# A nanobody against a sulfur carrier protein

A loop tyrosine sits at the heart of this site on the molybdopterin synthase sulfur carrier subunit from Candidatus Hadarchaeia. The site also takes in hydrophobic strand residues, charged loop residues and a pair of prolines leading into the tail.

Target sequence: MPKVKVKYYLTFKEITGKREEEIDLNGEGTVDELLKLLIKKYGKRFESSILDENKQLSPYIRILVNEKETDTKAKLGENDVVYILFPPSGGNEVR

Starting nanobody: QVQLQESGGGLVQAGGSLRLSCAASGNTDRLYIMGWYRQAPGKEREFVAAIDIFGSTDYADSVKGRFTISRDNAKNTVYLQMNSLKPEDTAVYYCASAAGTYWGQGTQVTVSS

Co-folded model of the target and the binder:
């Protein structure tokens, strides 16, 4: 059962009240399973920040695992570090 | 593999300013969030500031309004402009990726009264 560290940035820091926390995943947890646990823990405000109207991950959300962008099907391992980014203003990267 | 190198530290009087730089080299196209951390003698390392690839910033309460983080992605460099420095800002300042995978060796900032 992997323990992962979730680090919260900007909006997600405000929703959770934390810069980071450890989450115990059951079995062979995926990013999707992590997100479901966080939605359960933090409620509608968290859900509305990451899901669209069809309850699918917003295309503007970027998930990083150990510095690398991943999708929701990626498996998480012991001590993996996860960030969730919601880019402002359409997701344009700075120069 | 990414290497981070800080520069710009030194000795400065209280009320003064310093600008730290963090140059990244190697495979840098995946540095989505970069940050500055500091460690004073006898204290745990603490978060100072972070900036993401979209330009959004976050600061520790103790430095808000005095420090400004910025990045130049064309140069793969992150900056920390430190104004109105206080003796309490004395520390080794580290540049790091926010997930903690890559760290610089640190640069000393000493603020004398």
């Amino acid at each position: 059962m992997p323990k992962v560290k979730v680090k919260y940035y900007l909006t997600f820091k405000e929703i959770t009240g934390k810069r980071e926390e450890e989450i115990d995943l059951n079995g062979e947890g995926t990013v999707d399973e992590l997100l479901k646990l966080l939605i359960k823990k933090y409620g509608k405000r968290f859900e509305s920040s990451i899901l669209d109207e069809n309850k699918q991950l917003s295309p503007y959300i970027r998930i990083l695992v150990n510095e690398k962008e991943t999708d929701t099907k990626a498996k998480l391992g012991e001590n993996d570090v996860v960030y969730i980014l919601f880019p402002p203003s359409g997701g344009n990267e700075v120069r | 593999q990414v290497q981070l190198q800080e520069s710009g530290g030194g000795l400065v009087q209280a009320g003064g300013s310093l600008r730290l730089s963090c140059a990244a080299s190697g495979n840098t196209d995946r540095l989505y969030i970069m940050g500055w951390y500091r460690q004073a003698p006898g204290k745990e390392r603490e978060f100072v500031a972070a900036i993401d690839i979209f330009g959004s910033t976050d600061y520790a309460d103790s430095v808000k309004g005095r420090f400004t983080i910025s990045r130049d992605n064309a140069k793969n460099t992150v900056y920390l402009q430190m104004n109105s420095l206080k003796p309490e800002d004395t520390a080794v300042y580290y540049c790091a990726s926010a997930a903690g995978t890559y760290w610089g060796q640190g640069t000393q900032v000493t603020v004398s009264s």

All structures and binding outcomes here are computed predictions, not assay measurements. Numbering is sequential along each chain, without an antibody scheme. Each candidate makes swaps in the reference, the best binder so far, and is compared with it.

## CDR2, the target's tail and neighbouring loops

What happens on changing phenylalanine 54 to glycine in CDR2?

Result: Predicted binding is reduced. The ring lies against target Arg62, Leu85, Pro87, Pro88 and Gly91 through Glu93. Without it, the nanobody has no reliable placement.

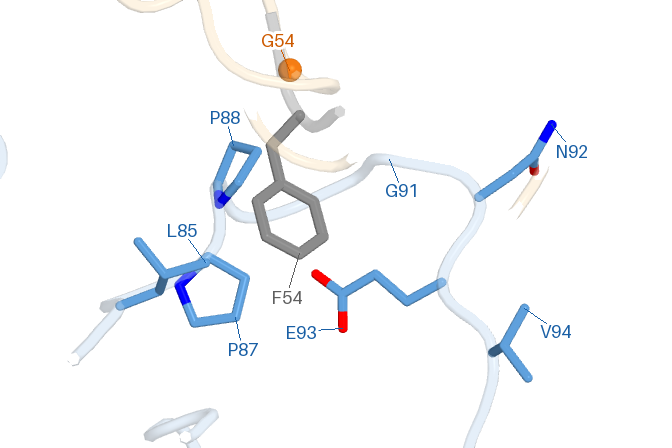
Phenylalanine 54 (gray) to glycine (orange), with target residues including Pro87, Pro88 and Glu93 in blue. In every panel, a dashed line is a polar contact in that particular model; the text counts only contacts that most of the models share.

What about isoleucine 33 to valine in CDR1, together with phenylalanine 54 to isoleucine?

Result: The candidate ranks far lower. Binder Ile33 covers target Tyr9, Tyr83 and Leu85, so both swaps shrink hydrophobic contact residues. The new pose is uncertain, and neither swap can be blamed alone.

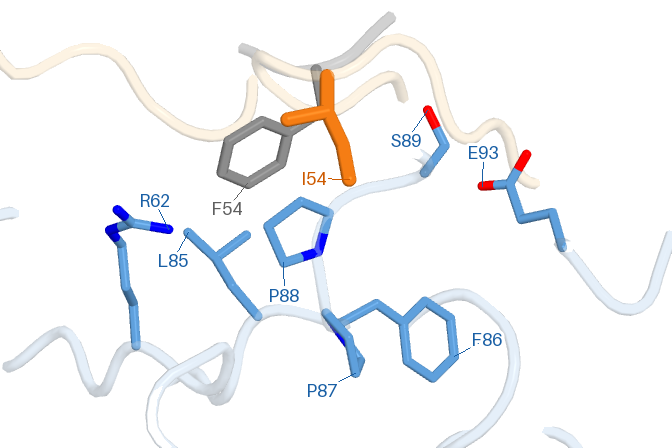
Phenylalanine 54 to isoleucine, near target Arg62, Pro87 and Pro88.

How does isoleucine 53 to valine fare in CDR2?

Result: Predicted binding is essentially unchanged, and the reference stays. Both residues touch target Glu93 and hydrogen-bond to Val94, backbone to backbone, so the extra carbon seems dispensable.

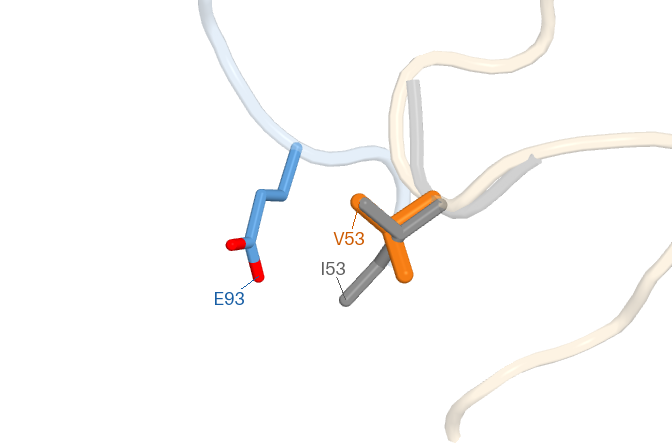
Isoleucine 53 to valine, beside target Glu93.

What does tyrosine 102 to glycine do in CDR3?

Result: This nanobody is predicted to bind much worse. The tyrosine only grazes target Glu67, yet the variant cannot be placed with confidence. The contacts do not explain this; perhaps the ring supports the loop's shape.

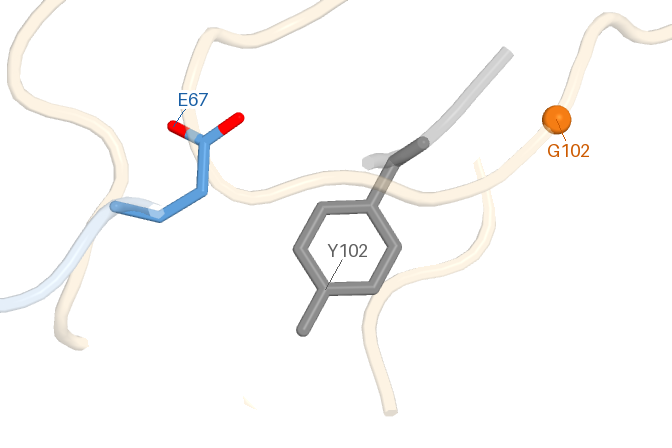
Tyrosine 102 to glycine, overlaid on the reference pose near target Glu67.

What follows from serine 56 to arginine in CDR2?

Result: The candidate ranks higher and becomes the reference. Serine's backbone hydrogen bond to target Tyr9 gives way to arginine's contacts with Leu10 and Pro88 and a bond to the Phe86 backbone. The longer reach may outweigh the loss of binder Ile53's hold on the tail.

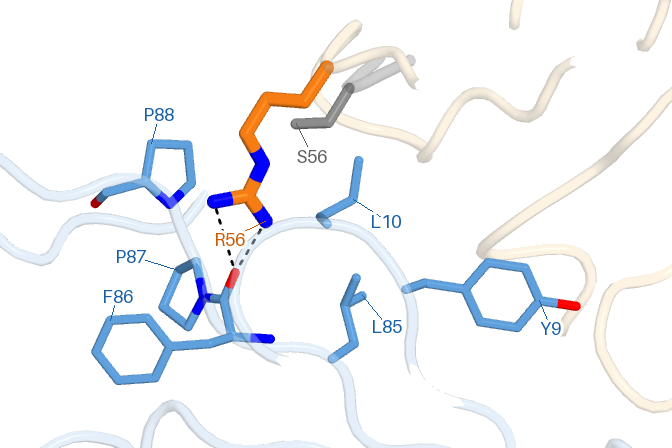
Serine 56 to arginine, among target Tyr9, Leu10, Phe86 and Pro88.

## Around target Tyr9 and the prolines

How does alanine 98 to serine play out in CDR3?

Result: Predicted binding is sharply reduced. Alanine's backbone bonds to target Lys7, Tyr9 and Glu67. Serine keeps only the Lys7 bond and contact with Tyr83, while binder Tyr37 loses its bond to target Tyr9. The added hydroxyl may crowd this spot.

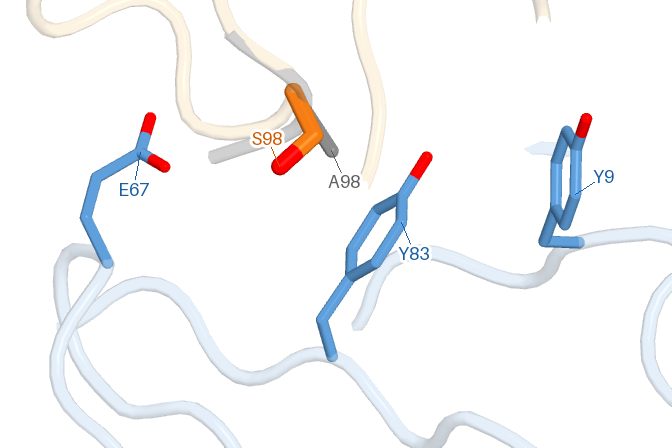
Alanine 98 to serine, beside target Tyr9, Glu67 and Tyr83.

What does phenylalanine 54 to isoleucine do alone?

Result: It is far inferior by the score. Phenylalanine here spans target Leu85, Pro87 and Pro88, whereas isoleucine reaches only Pro88. A branched chain probably cannot cover this patch as a flat ring does.

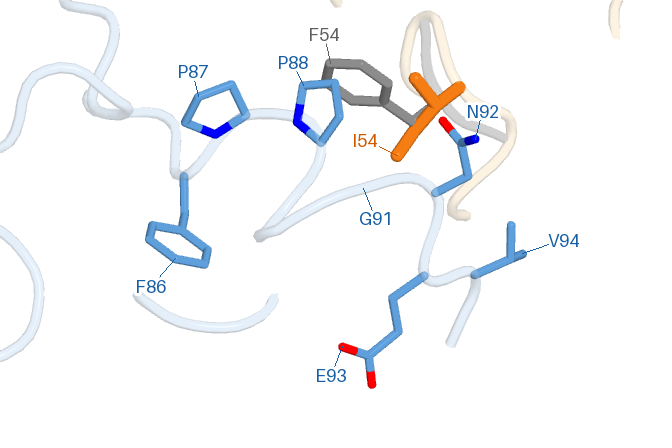
Phenylalanine 54 to isoleucine, near target Pro87, Pro88 and Asn92.

And alanine 98 to glycine?

Result: Predicted binding is improved, making this the reference. Glycine retains the backbone bonds to target Lys7, Tyr9 and Glu67 but gives up packing against Tyr9 and Tyr83, and binder Tyr37 loses its bond to target Tyr9. No new contact explains the gain, though reduced crowding or greater backbone freedom might.

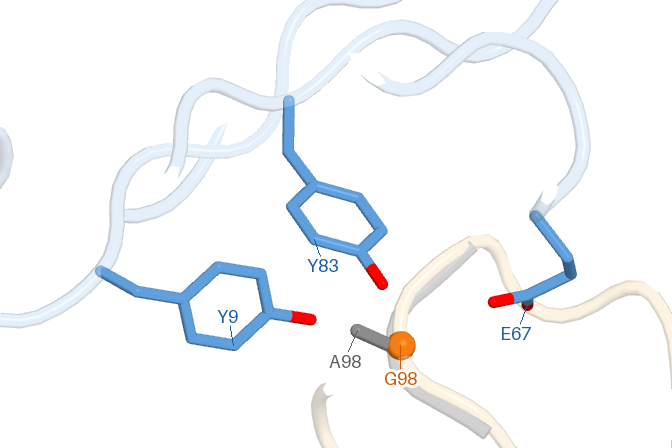
Alanine 98 to glycine, beside target Tyr9, Glu67 and Tyr83.

What comes of pairing isoleucine 33 to leucine with arginine 56 to serine?

Result: The pair is superior by the score, and both swaps carry forward. Leucine keeps target Tyr9 and Tyr83 but leaves Leu85, while serine touches only Leu10. Binder framework residues Tyr37 and Phe47 now engage target Tyr9, and binder Phe54 reaches target Arg62. A better fit around Tyr9 may be responsible, but neither swap is tested alone.

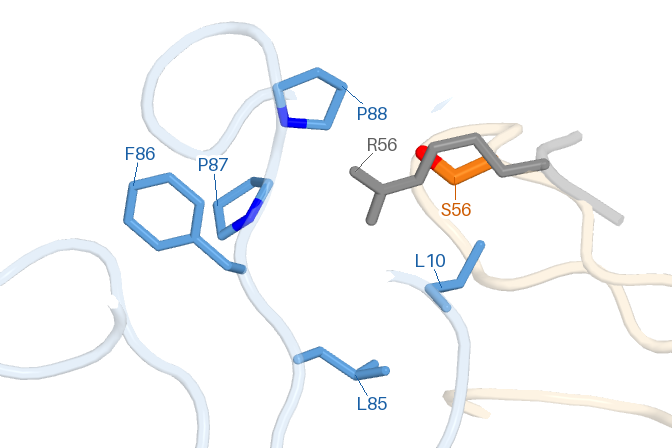
Arginine 56 to serine, near target Leu10, Phe86 and Pro88.

How does phenylalanine 54 to histidine compare?

Result: It ranks much lower. Phenylalanine rests on target Arg62, Pro87, Pro88, Asn92 and Glu93, while histidine yields no dependable pose. A smaller, more polar ring appears poorly suited to the prolines.

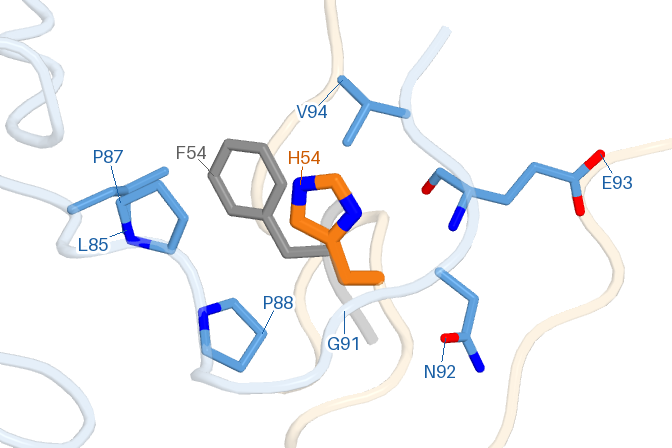
Phenylalanine 54 to histidine, near target Pro87, Pro88 and Glu93.

## The charged residues and the central aromatics

What about leucine 33 to valine, plus aspartate 58 to methionine in CDR2?

Result: Predicted binding falls steeply. The leucine contacts target Tyr9 and Tyr83, and the aspartate bonds to the Leu10 backbone and forms a salt bridge with Arg19. The variant's placement is uncertain. Losing the charge could matter, as could shortening the leucine.

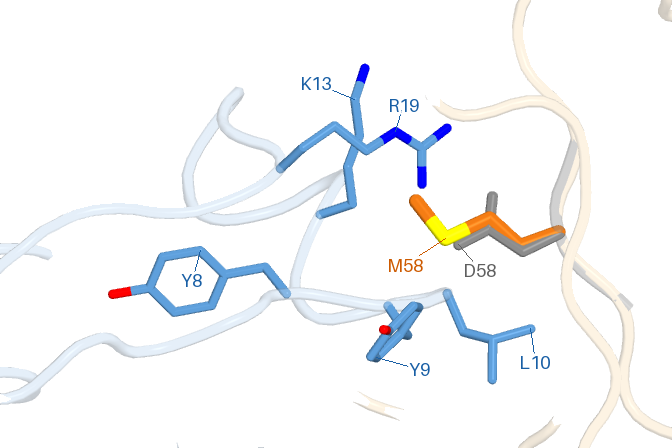
Aspartate 58 to methionine, overlaid on the reference pose near target Leu10, Lys13 and Arg19.

Where does serine 97 to threonine in CDR3 rank?

Result: It is about level with the reference and is not kept. Either hydroxyl bonds to target Glu67. Threonine adds packing there, and binder Arg30 gains a salt bridge to target Glu93, without evident benefit.

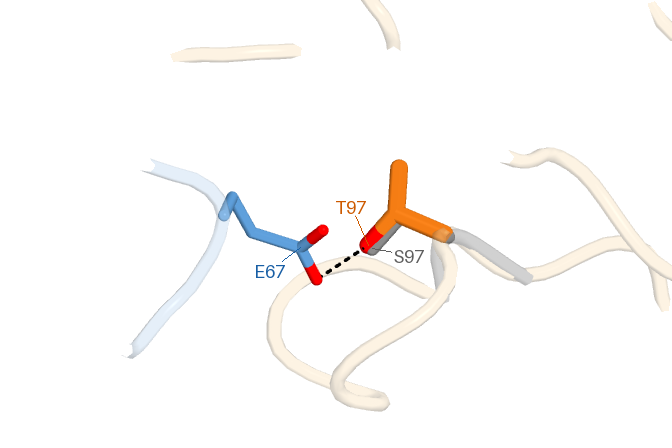
Serine 97 to threonine, beside target Glu67.

What is the effect of glycine 98 to asparagine?

Result: The candidate is predicted to bind far worse. Glycine's backbone bonds to target Tyr9, but with asparagine no trustworthy pose emerges. As with serine, there may be too little room.

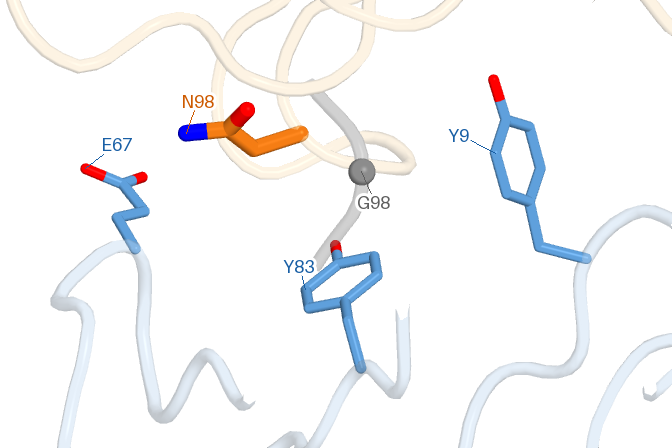
Glycine 98 to asparagine, beside target Tyr9, Glu67 and Tyr83.

How does leucine 33 to tyrosine fare?

Result: It is markedly inferior by the score. The ring keeps target Tyr9 and Tyr83 and adds Leu10 and Leu85. However, binder Tyr37 loses its bonds to target Lys7 and Tyr9, and binder Phe47 also parts from Tyr9. The extra bulk seems to cost useful framework contacts.

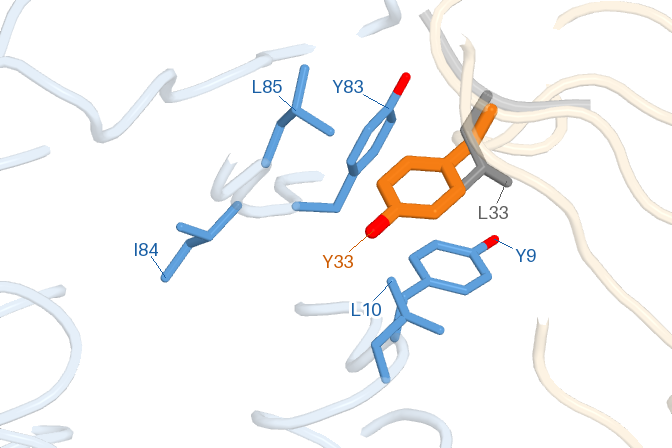
Leucine 33 to tyrosine, among target Tyr9, Leu10, Tyr83 and Leu85.

What happens with aspartate 58 to tryptophan?

Result: Predicted binding is greatly reduced. A bulky, neutral ring cannot replace the salt bridge to target Arg19, and the pose becomes unreliable. This suggests a preference for a small acidic residue, although size and charge change together.

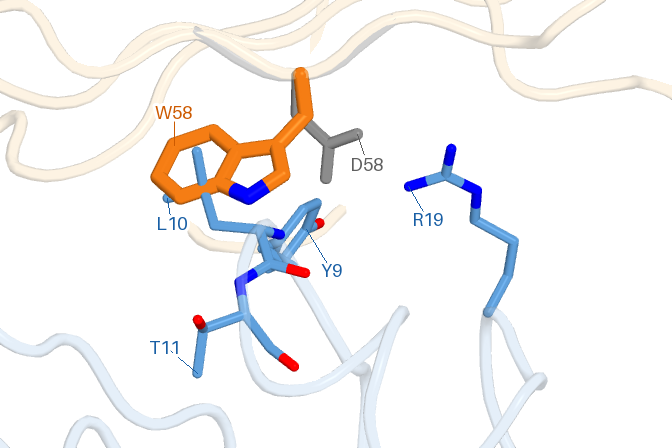
Aspartate 58 to tryptophan, overlaid on the reference pose near target Leu10 and Arg19.

What do alanine 99 to leucine and glycine 100 to leucine do in CDR3?

Result: Together they rank far lower. Both original backbones bond to target Glu67, and the alanine nestles against Asn66, Glu67, Val81 and Tyr83. The variant has no convincing placement, possibly because one or both leucines are too large.

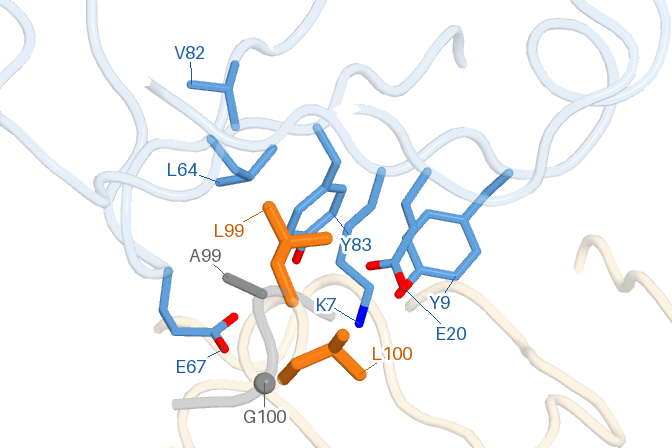
Alanine 99 to leucine and glycine 100 to leucine, overlaid on the reference pose near target Glu67 and Tyr83.

What about isoleucine 53 to leucine with glycine 98 to lysine?

Result: This pair is predicted to bind much worse. The original residues engage target Glu93 and Val94, and Tyr9, respectively; the new contacts cannot be assigned reliably. Crowding by lysine would fit the other swaps at 98, but leucine may contribute.

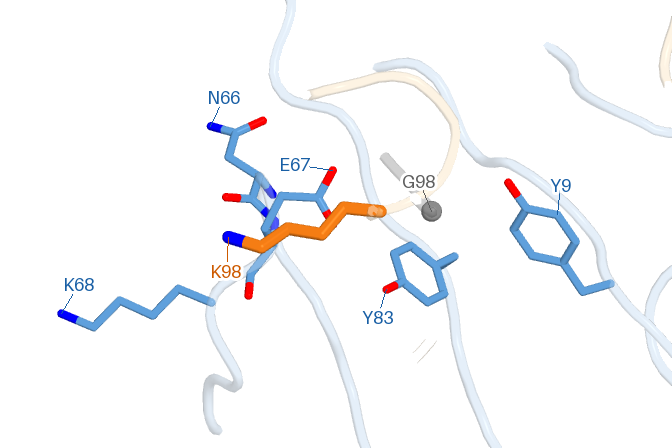
Glycine 98 to lysine, overlaid on the reference pose near target Tyr9, Glu67 and Tyr83.

## The whole interface

The best design carries isoleucine 33 to leucine and alanine 98 to glycine, with position 56 back at serine. It ranks far higher than the start, and its interface is predicted with confidence.

Final nanobody: QVQLQESGGGLVQAGGSLRLSCAASGNTDRLYLMGWYRQAPGKEREFVAAIDIFGSTDYADSVKGRFTISRDNAKNTVYLQMNSLKPEDTAVYYCASGAGTYWGQGTQVTVSS

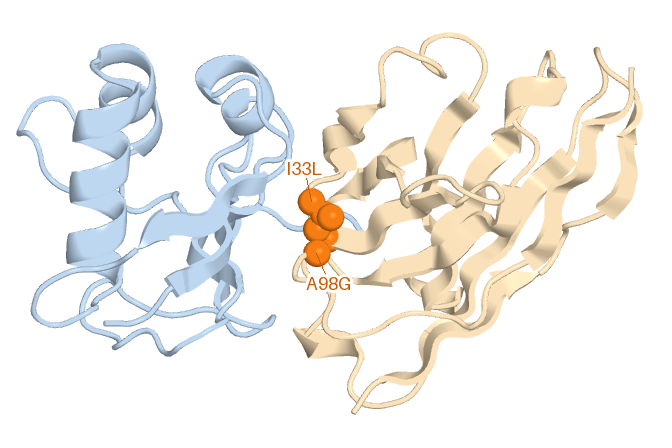
The final complex, with the target pale blue, the binder pale orange and the changed side chains as orange spheres.

What does this target want from a binder?

The predictions favor binder Phe54 against the target's prolines, Asp58 opposite target Arg19, and isoleucine or valine at 53 along the tail. Around target Tyr9, they favor a medium aliphatic residue at 33 alongside framework Tyr37 and Phe47. Position 56 is less settled: arginine helps with Ile33, but the best design pairs serine with Leu33.

In CDR3, they favor serine or threonine at 97, glycine at 98 and small residues at 99 and 100, whose backbones join binder Thr101 in bonding to target Glu67. They argue against replacing Phe54 with smaller residues, stripping away the Tyr102 ring, or adding bulk at 33, 58 or 98, even where a larger side chain touches more of the target.